Designing a binder for a mixed-charge, leucine-lined site on RecX

The target is the regulatory protein RecX from Gordonia, and the binder is a 69-residue minibinder built from three helices. The site poses a chemical problem because it asks for several things at once. Acidic side chains lie close to arginines, so a charge that suits one spot can be repelled a short distance away. Between them sit leucines, which offer nothing to a charged group, and an exposed tryptophan, which offers a broad aromatic face. A binder has to match each patch without upsetting its neighbor.

Every structure and outcome here is computed: the effects are read from a model's predicted interface, and no experiment has confirmed them.

Each mutant is made from the template, meaning the best design so far, and is compared with it. The first template is the starting design.

Target sequence: MRSADTEDDAAPGRGGERQPPSAWDAALRLLGVRARSRQEMRDRLTKKGFEPAVVDDVMTRLDRSQLLDDDDFATEWVRSRHMHSGRGRVALRQELRQKGVDSAIIENALEEIDPAGERAIAARLVERKLSVSDAELAQQDRVHREKVFRRLAGMLLRRGYPQSLAIEVVEQVLAETSAES
Starting binder sequence: PFPRALFLLLRALLRSAVREKRQSSDPGRRSRARRDIVFYLRELEEALGDEAAERVLIEVWEEVEAEEE

This is the structural model for those sequences.
Amino acid sequence: MRSADTEDDAAPGRGGERQPPSAWDAALRLLGVRARSRQEMRDRLTKKGFEPAVVDDVMTRLDRSQLLDDDDFATEWVRSRHMHSGRGRVALRQELRQKGVDSAIIENALEEIDPAGERAIAARLVERKLSVSDAELAQQDRVHREKVFRRLAGMLLRRGYPQSLAIEVVEQVLAETSAES
Amino acid sequence: PFPRALFLLLRALLRSAVREKRQSSDPGRRSRARRDIVFYLRELEEALGDEAAERVLIEVWEEVEAEEE
């Protein structure tokens, strides 16, 4: 029954039983959740068990209908992951490459990240993770300060912030905490 | 047996969603427009079948593109 919907163009009857999900129906359901890259759509349909020829047909139909748009996908992905999950541009670039998006499209989408905004999000993450006791010990003991620095910079690196930005932000937050007290 | 008035309404709603997806720079509006396109396409498929609904969507994209000329 894998090809029933793609080979049966007649309008479905309204019998009491649903027809098996088609690859086309699966594709539309995936797009109803969020935008998908071309590579992600192919991968998802393949993982659902559809044969390569069926997947190829669905991909052709999606292209013809303009339902796939890697530029739009990349823009939506960047804004969602940056604003809602606090991901830095290094991680977003890697995520988009893993989704099979072309490099020129990736860099265009990343241009929407406001550098001051990226810095502000990183600073807020560091401030939330820096306890009062660690801040106090970092002001009194250089070995402790180095440990705190490595921990916080490492946290930013794992979230995908550029190394130079991670270093600058942690140094700034530690200096600001010192001045307040 | 699909009422003409309902078809014209669904087509107009689809066209509005396509225009929004094409013209908006707001990601929230674009995401909602994409979901609306998918929803109206599925409603048209229910009424007309997959092939006819796909043709309507392609026509609507072309119409919206032509408006910009």

What does E46Q do, in helix 2 of the binder? The mutation swaps an acid for its neutral amide of nearly the same size.

Result: The mutant is a better predicted binder and becomes the template. The contacts don't explain why. Neither Glu46 nor Gln46 holds a steady contact with the target, so the visible change is the loss of one negative charge from the binder.

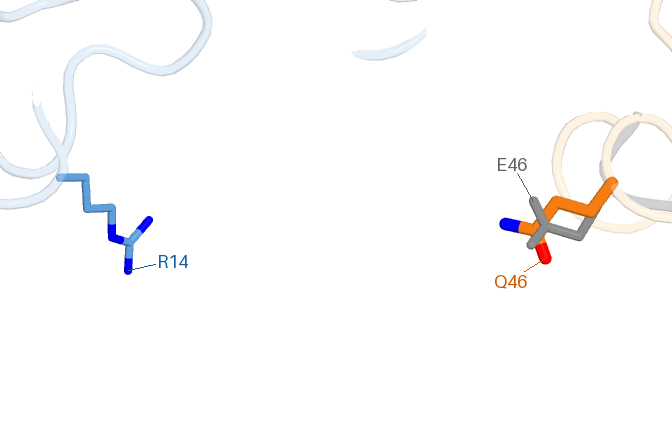
Close-up of E46Q, with the old side chain in gray, the new one in orange and the target's Arg14 in blue. These views use one predicted model apiece and draw its polar contacts as dashes; only those that persist from model to model count as bonds in the text.

What follows from R32A/D50E? The first mutation trims a long charged side chain in helix 2, and the second lengthens an acid in helix 3.

Result: This pair is also a better predicted binder, and it is carried forward. At position 50, Asp50 only grazes the target's Trp24 and Arg61. Glu50 lies against Trp24, forms a salt bridge with Arg61 and hydrogen-bonds to the target's Ser22. A likely reason is reach, since glutamate carries the same charge on a longer side chain. Position 32 has no steady target contact before or after, so its share of the gain is unknown.

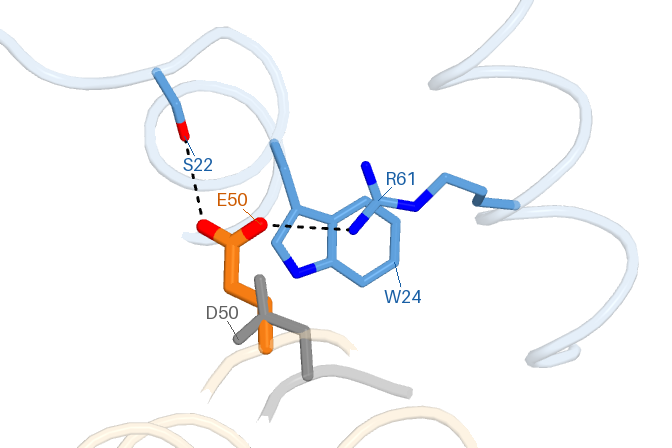
Close-up of D50E, with the target's Ser22, Trp24 and Arg61.

How does S31V/E54W/W61Y fare? Position 31 is in helix 2, while 54 and 61 are in helix 3.

Result: The triple mutant is a better predicted binder and replaces the template. Ser31 gives up a hydrogen bond to the target's Glu76, and Val31 rests against Asp72 and Glu76 instead. Glu54 loses its salt bridge with Arg61, but Trp54 spreads over Trp24, Arg61, Arg64 and Ser65. Tyr61 keeps the side-chain hydrogen bond to the backbone of Ser65 that Trp61 made. The broad aromatic surface of Trp54 may help, but the pose also shifts and the three mutations arrive together, so none can be credited alone.

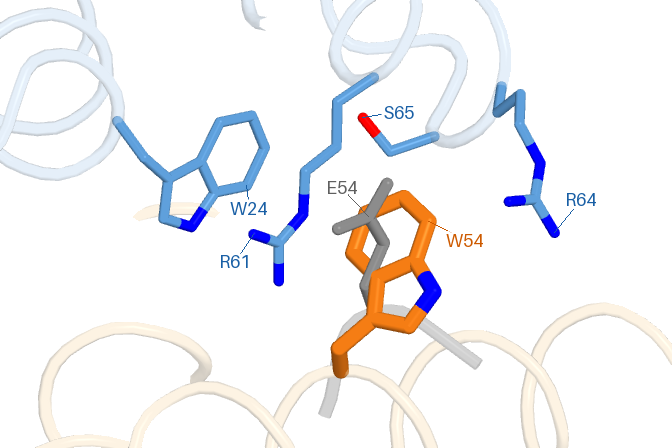
Close-up of E54W, with the target's Trp24, Arg61, Arg64 and Ser65.

What happens with K21W/V31A? Lys21 is in helix 1 and Val31 in helix 2.

Result: The double mutant is a much poorer predicted binder, so the template stays. Lys21 hydrogen-bonds to the target's Gln66; Trp21 bonds to that residue's backbone and lies against Asp72. Val31 covers Asp72 and Glu76, whereas Ala31 has only a slight touch on Glu76, as might be expected of a smaller side chain. The pose moves too, and the salt bridge between the binder's Asp26 and the target's Arg79 is lost. The two mutations can't be separated.

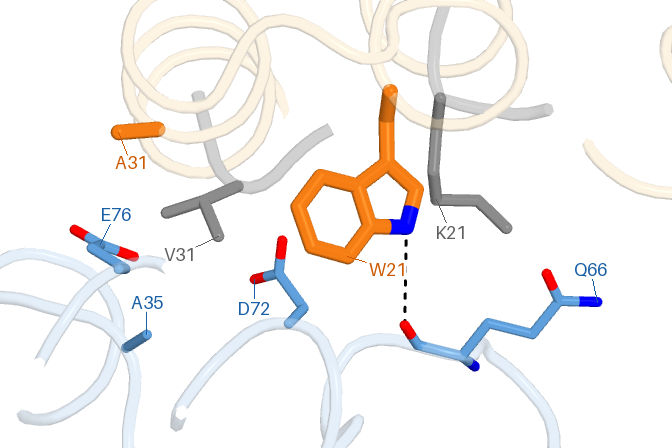
Close-up of K21W/V31A, with the target's Ala35, Gln66, Asp72 and Glu76.

Can lysine stand in for arginine in R34K, in helix 2?

Result: The mutant is on a par with the template as a predicted binder, and the template is kept. Arg34 forms salt bridges with the target's Asp69 and Asp72, hydrogen-bonds to the backbone of Gln66 and lies against Leu67 and Asp69. Lys34 keeps the Asp72 salt bridge and the Leu67 contact but loses the rest. Keeping the positive charge beside these acids probably preserves what matters most here.

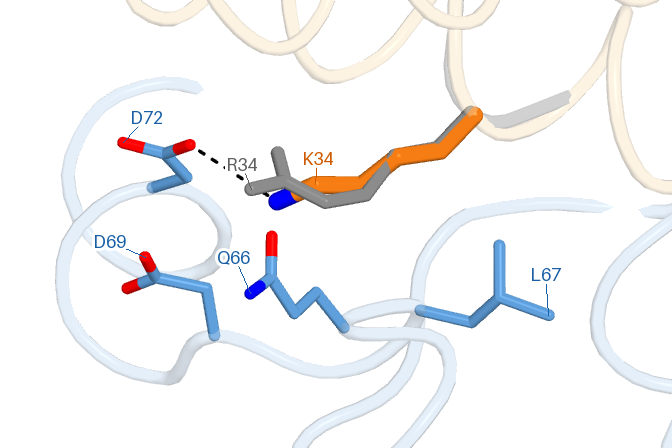
Close-up of R34K, with the target's Gln66, Leu67, Asp69 and Asp72.

What does G28S/R35I/I37R do, with all three mutations in helix 2?

Result: This is a much poorer predicted binder, and the template stands. The model no longer settles on a reliable placement, so the new contacts can't be read. In the template, the backbone of Gly28 hydrogen-bonds to the target's Glu76, the Arg35 side chain bonds to the backbone of Gly32, and Ile37 rests against Leu67. I37R would set a charge against that leucine, a plausible cost, but the other two mutations may matter as much.

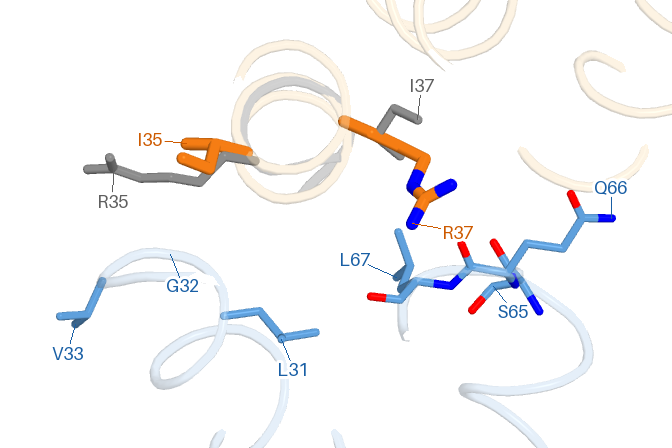
Close-up of I37R and R35I, with the variant laid onto the earlier design's pose, near the target's Leu31, Gly32, Val33, Ser65, Gln66 and Leu67.

What if R34K is joined by V38A, one helical turn further along helix 2?

Result: As a predicted binder, the double mutant is about equal to the template, which is not replaced. Lys34 holds salt bridges with both Asp69 and Asp72 of the target. Val38 touches Leu28, Leu31 and Leu67; Ala38 keeps the first two and gives up Leu67. Alanine is smaller but still nonpolar, which may be why the leucines tolerate it.

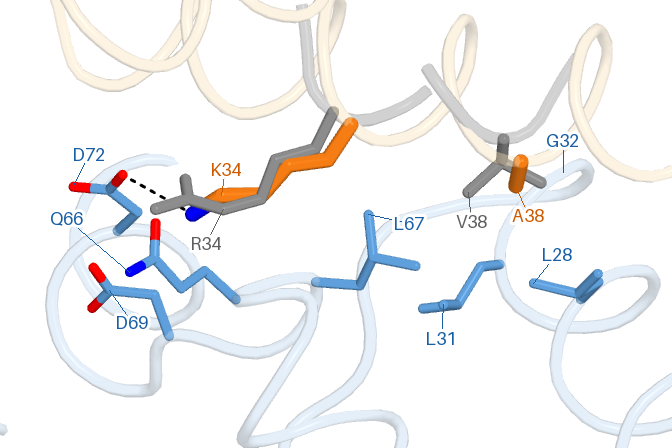
Close-up of R34K/V38A, with the target's Leu28, Leu31, Leu67, Asp69 and Asp72.

How does E45S/W54E compare? Glu45 is in helix 2, and Trp54 in helix 3 returns to the glutamate of the starting design.

Result: The mutant is a poorer predicted binder, and the template remains. Glu45 hydrogen-bonds to the target's Trp24, although it also sits near the like-charged Asp25; Ser45 has only a faint contact with Trp24. Glu54 regains a salt bridge with Arg61 and still meets Trp24, but no longer covers Arg64 or Ser65. The smaller contact area may cost more than the salt bridge returns. The pose shifts, and this pair alone doesn't say which mutation does the harm.

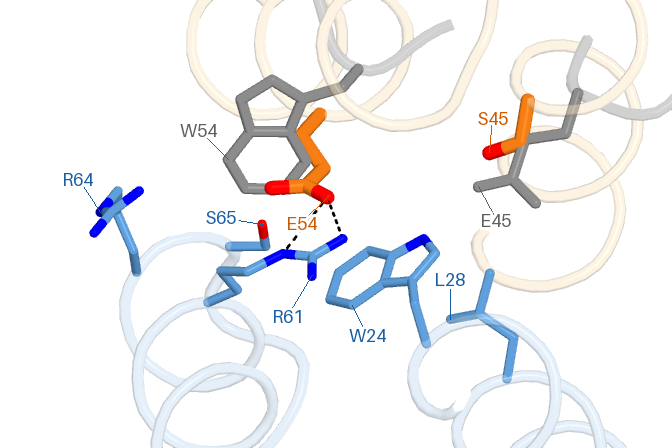
Close-up of W54E/E45S, with the target's Trp24, Leu28, Arg61, Arg64 and Ser65.

Can greasy side chains replace two acids in E45L/E50V, in helices 2 and 3?

Result: They make a poorer predicted binder, so the template is unchanged. Leu45 lies against the target's Trp24 and Asp25 but loses the hydrogen bond to Trp24. Val50 still meets Trp24 but drops the salt bridge with Arg61, since valine has no charge to offer. That loss is a reasonable suspect, though the pose shifts and the mutations come as a pair.

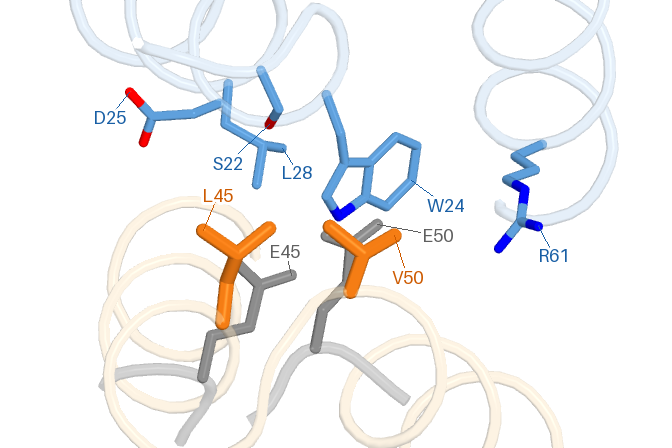
Close-up of E45L/E50V, with the target's Ser22, Trp24, Asp25, Leu28 and Arg61.

What comes of S16A/F39T/I58A, one mutation in each helix?

Result: The triple mutant is a poorer predicted binder, and the template holds. None of the three positions has a steady target contact before or after. The one recorded loss is elsewhere, in the salt bridge between Glu50 and the target's Arg61. Shrinking Phe39 and Ile58 may loosen the binder's own packing, but the contacts can't confirm it.

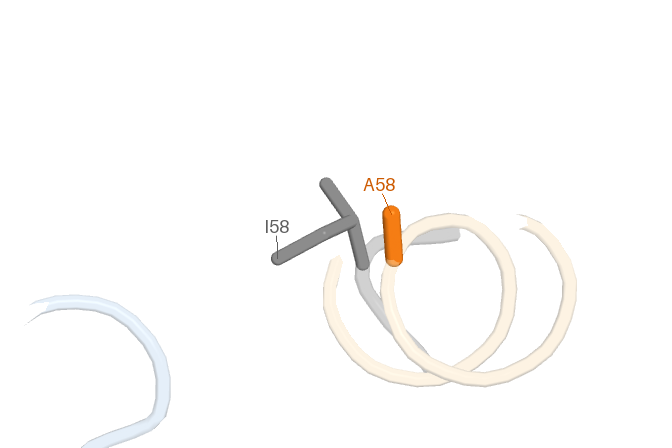
Close-up of I58A, with no target residue close enough to be drawn.

What does W54E add to R34K/V38A, giving R34K/V38A/W54E?

Result: This mutant is a poorer predicted binder than the template, which stays in place. Lys34 and Ala38 make the same contacts as they do without W54E, and that pair alone matches the template. The comparison therefore isolates W54E as the harmful step in this background. Glu54 keeps a salt bridge with the target's Arg61 but loses the contacts with Trp24, Arg64 and Ser65, so the broad aromatic surface seems worth more here than the charge.

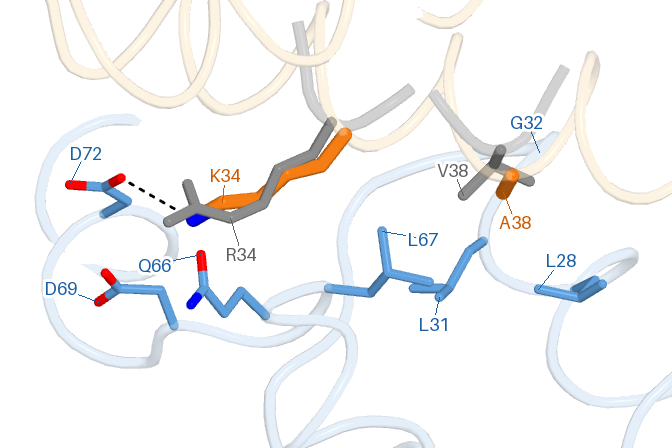
Close-up of R34K/V38A, with the target's Leu28, Leu31, Leu67, Asp69 and Asp72.

How does R30H/L41M behave, with both mutations in helix 2?

Result: It is a much poorer predicted binder, and the template is retained. Arg30 lies against the target's Asp72 and forms a salt bridge with it; His30 stays close but has only a hydrogen bond. Histidine is often uncharged near neutral pH, so it is probably a weaker partner for an acid. Leu41 rests on Leu28, while Met41 makes only slight contact with Leu28 and Trp24. Either mutation could be responsible.

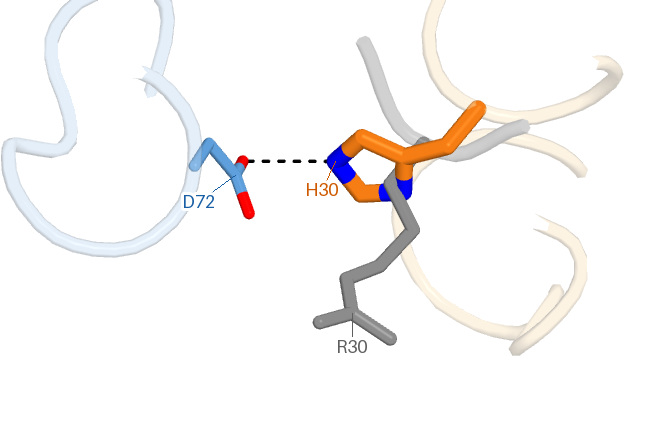
Close-up of R30H, with the target's Asp72.

Does reversing a charge help in E45R/A47V, in helix 2?

Result: The mutant is a much poorer predicted binder, and the template stays. Arg45 gains a salt bridge with the target's Asp25 but loses the hydrogen bond to Trp24. Ala47 has a slight contact with Arg14, and Val47 has none. The pose shifts and the Asp26 salt bridge with Arg79 disappears. These contacts don't account clearly for so large a drop.

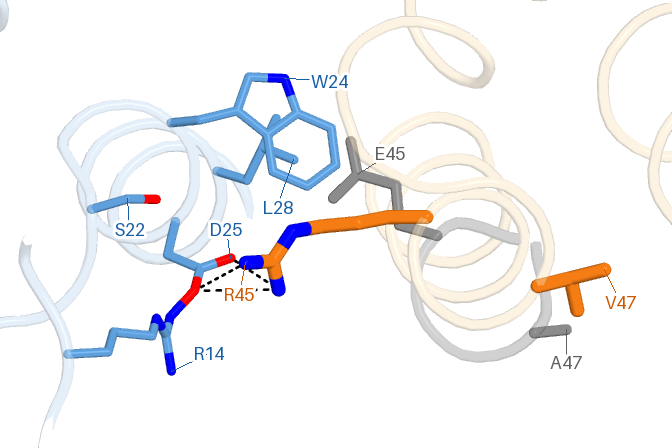
Close-up of E45R/A47V, with the target's Arg14, Ser22, Trp24, Asp25 and Leu28.

What does L41F/E50K do, in helices 2 and 3?

Result: It gives a much poorer predicted binder, so the template is kept. Phe41 touches the target's Trp24 as well as Leu28, a wider contact than Leu41 has. Lys50 finds a salt bridge with Asp25 but loses both Trp24 and the salt bridge with Arg61. Placing a positive charge near Arg61 is the likelier fault, though Phe41 can't be cleared.

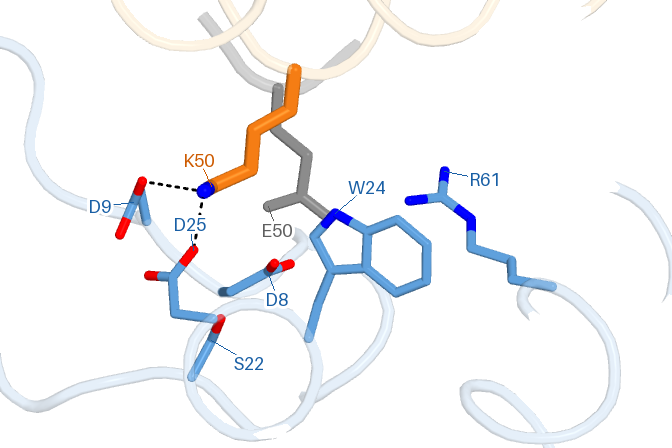
Close-up of E50K, with the target's Asp8, Asp9, Ser22, Trp24, Asp25 and Arg61.

How does V38N/R42Q/Y61F fare, with two mutations in helix 2 and one in helix 3?

Result: This is a much poorer predicted binder, and the template stands. The model gives no dependable placement, so only the old contacts can be described. Val38 touches the target's Leu28, Leu31 and Leu67. Arg42 lies along Leu28 and Arg29, despite sharing a charge with the latter, and Tyr61 hydrogen-bonds to the backbone of Ser65. Polar Asn38 among leucines is a plausible problem, but the three mutations can't be told apart.

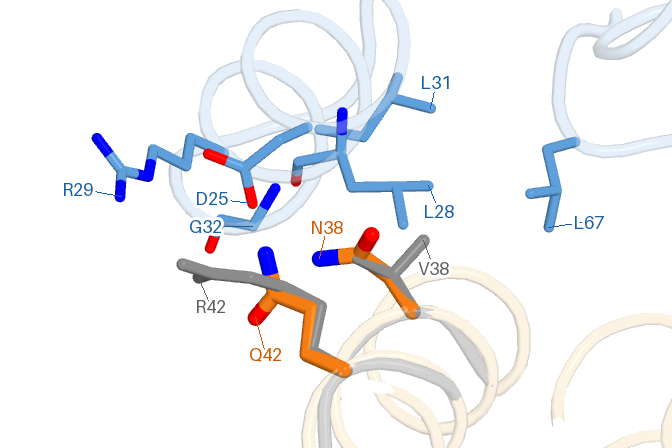
Close-up of V38N/R42Q, with the variant laid onto the earlier design's pose, near the target's Asp25, Leu28, Arg29, Leu31, Gly32 and Leu67.

The overall best is the template that carries E46Q, R32A/D50E and S31V/E54W/W61Y. It is a much better predicted binder than the starting design, and the model is confident of its interface.

Final binder sequence: PFPRALFLLLRALLRSAVREKRQSSDPGRRVAARRDIVFYLRELEQALGEEAAWRVLIEVYEEVEAEEE

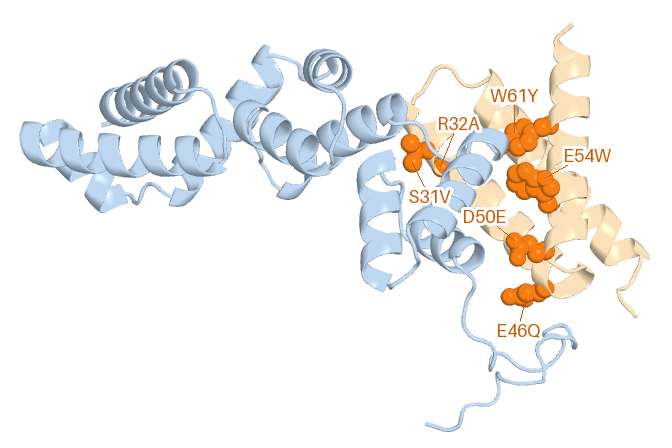
The whole final complex, with the target in pale blue, the binder in pale orange and the side chains that differ from the start as orange spheres.

What does this target want from a binder? The predictions favor positive charge in helix 2 facing the target's Asp69 and Asp72. Arginine or lysine serves at position 34, and Arg30 is best left alone, since histidine there comes with a large loss, though in a pair. Along the leucines, positions 37, 38 and 41 carry nonpolar side chains. Alanine is tolerated at 38, at least beside Lys34, while mutants that put arginine at 37 or asparagine at 38 do badly in company with other changes.

In helix 3, the clearest lesson is at position 54, where a broad aromatic side chain over Trp24, Arg61, Arg64 and Ser65 is favored over glutamate. Position 50 suits a glutamate that can reach Arg61; valine and lysine there both appear in poorer mutants. Tyr61 and Val31 belong to the best design, but their separate worth is untested. Glu45 is also best kept, because serine, leucine and arginine all accompany losses, each alongside another mutation.

The things to avoid are a positive charge facing Arg61, polar or charged groups among the leucines, and the assumption that a new salt bridge repays lost contacts. Positions without target contacts deserve care too, as E46Q and S16A/F39T/I58A both change the prediction without touching the target.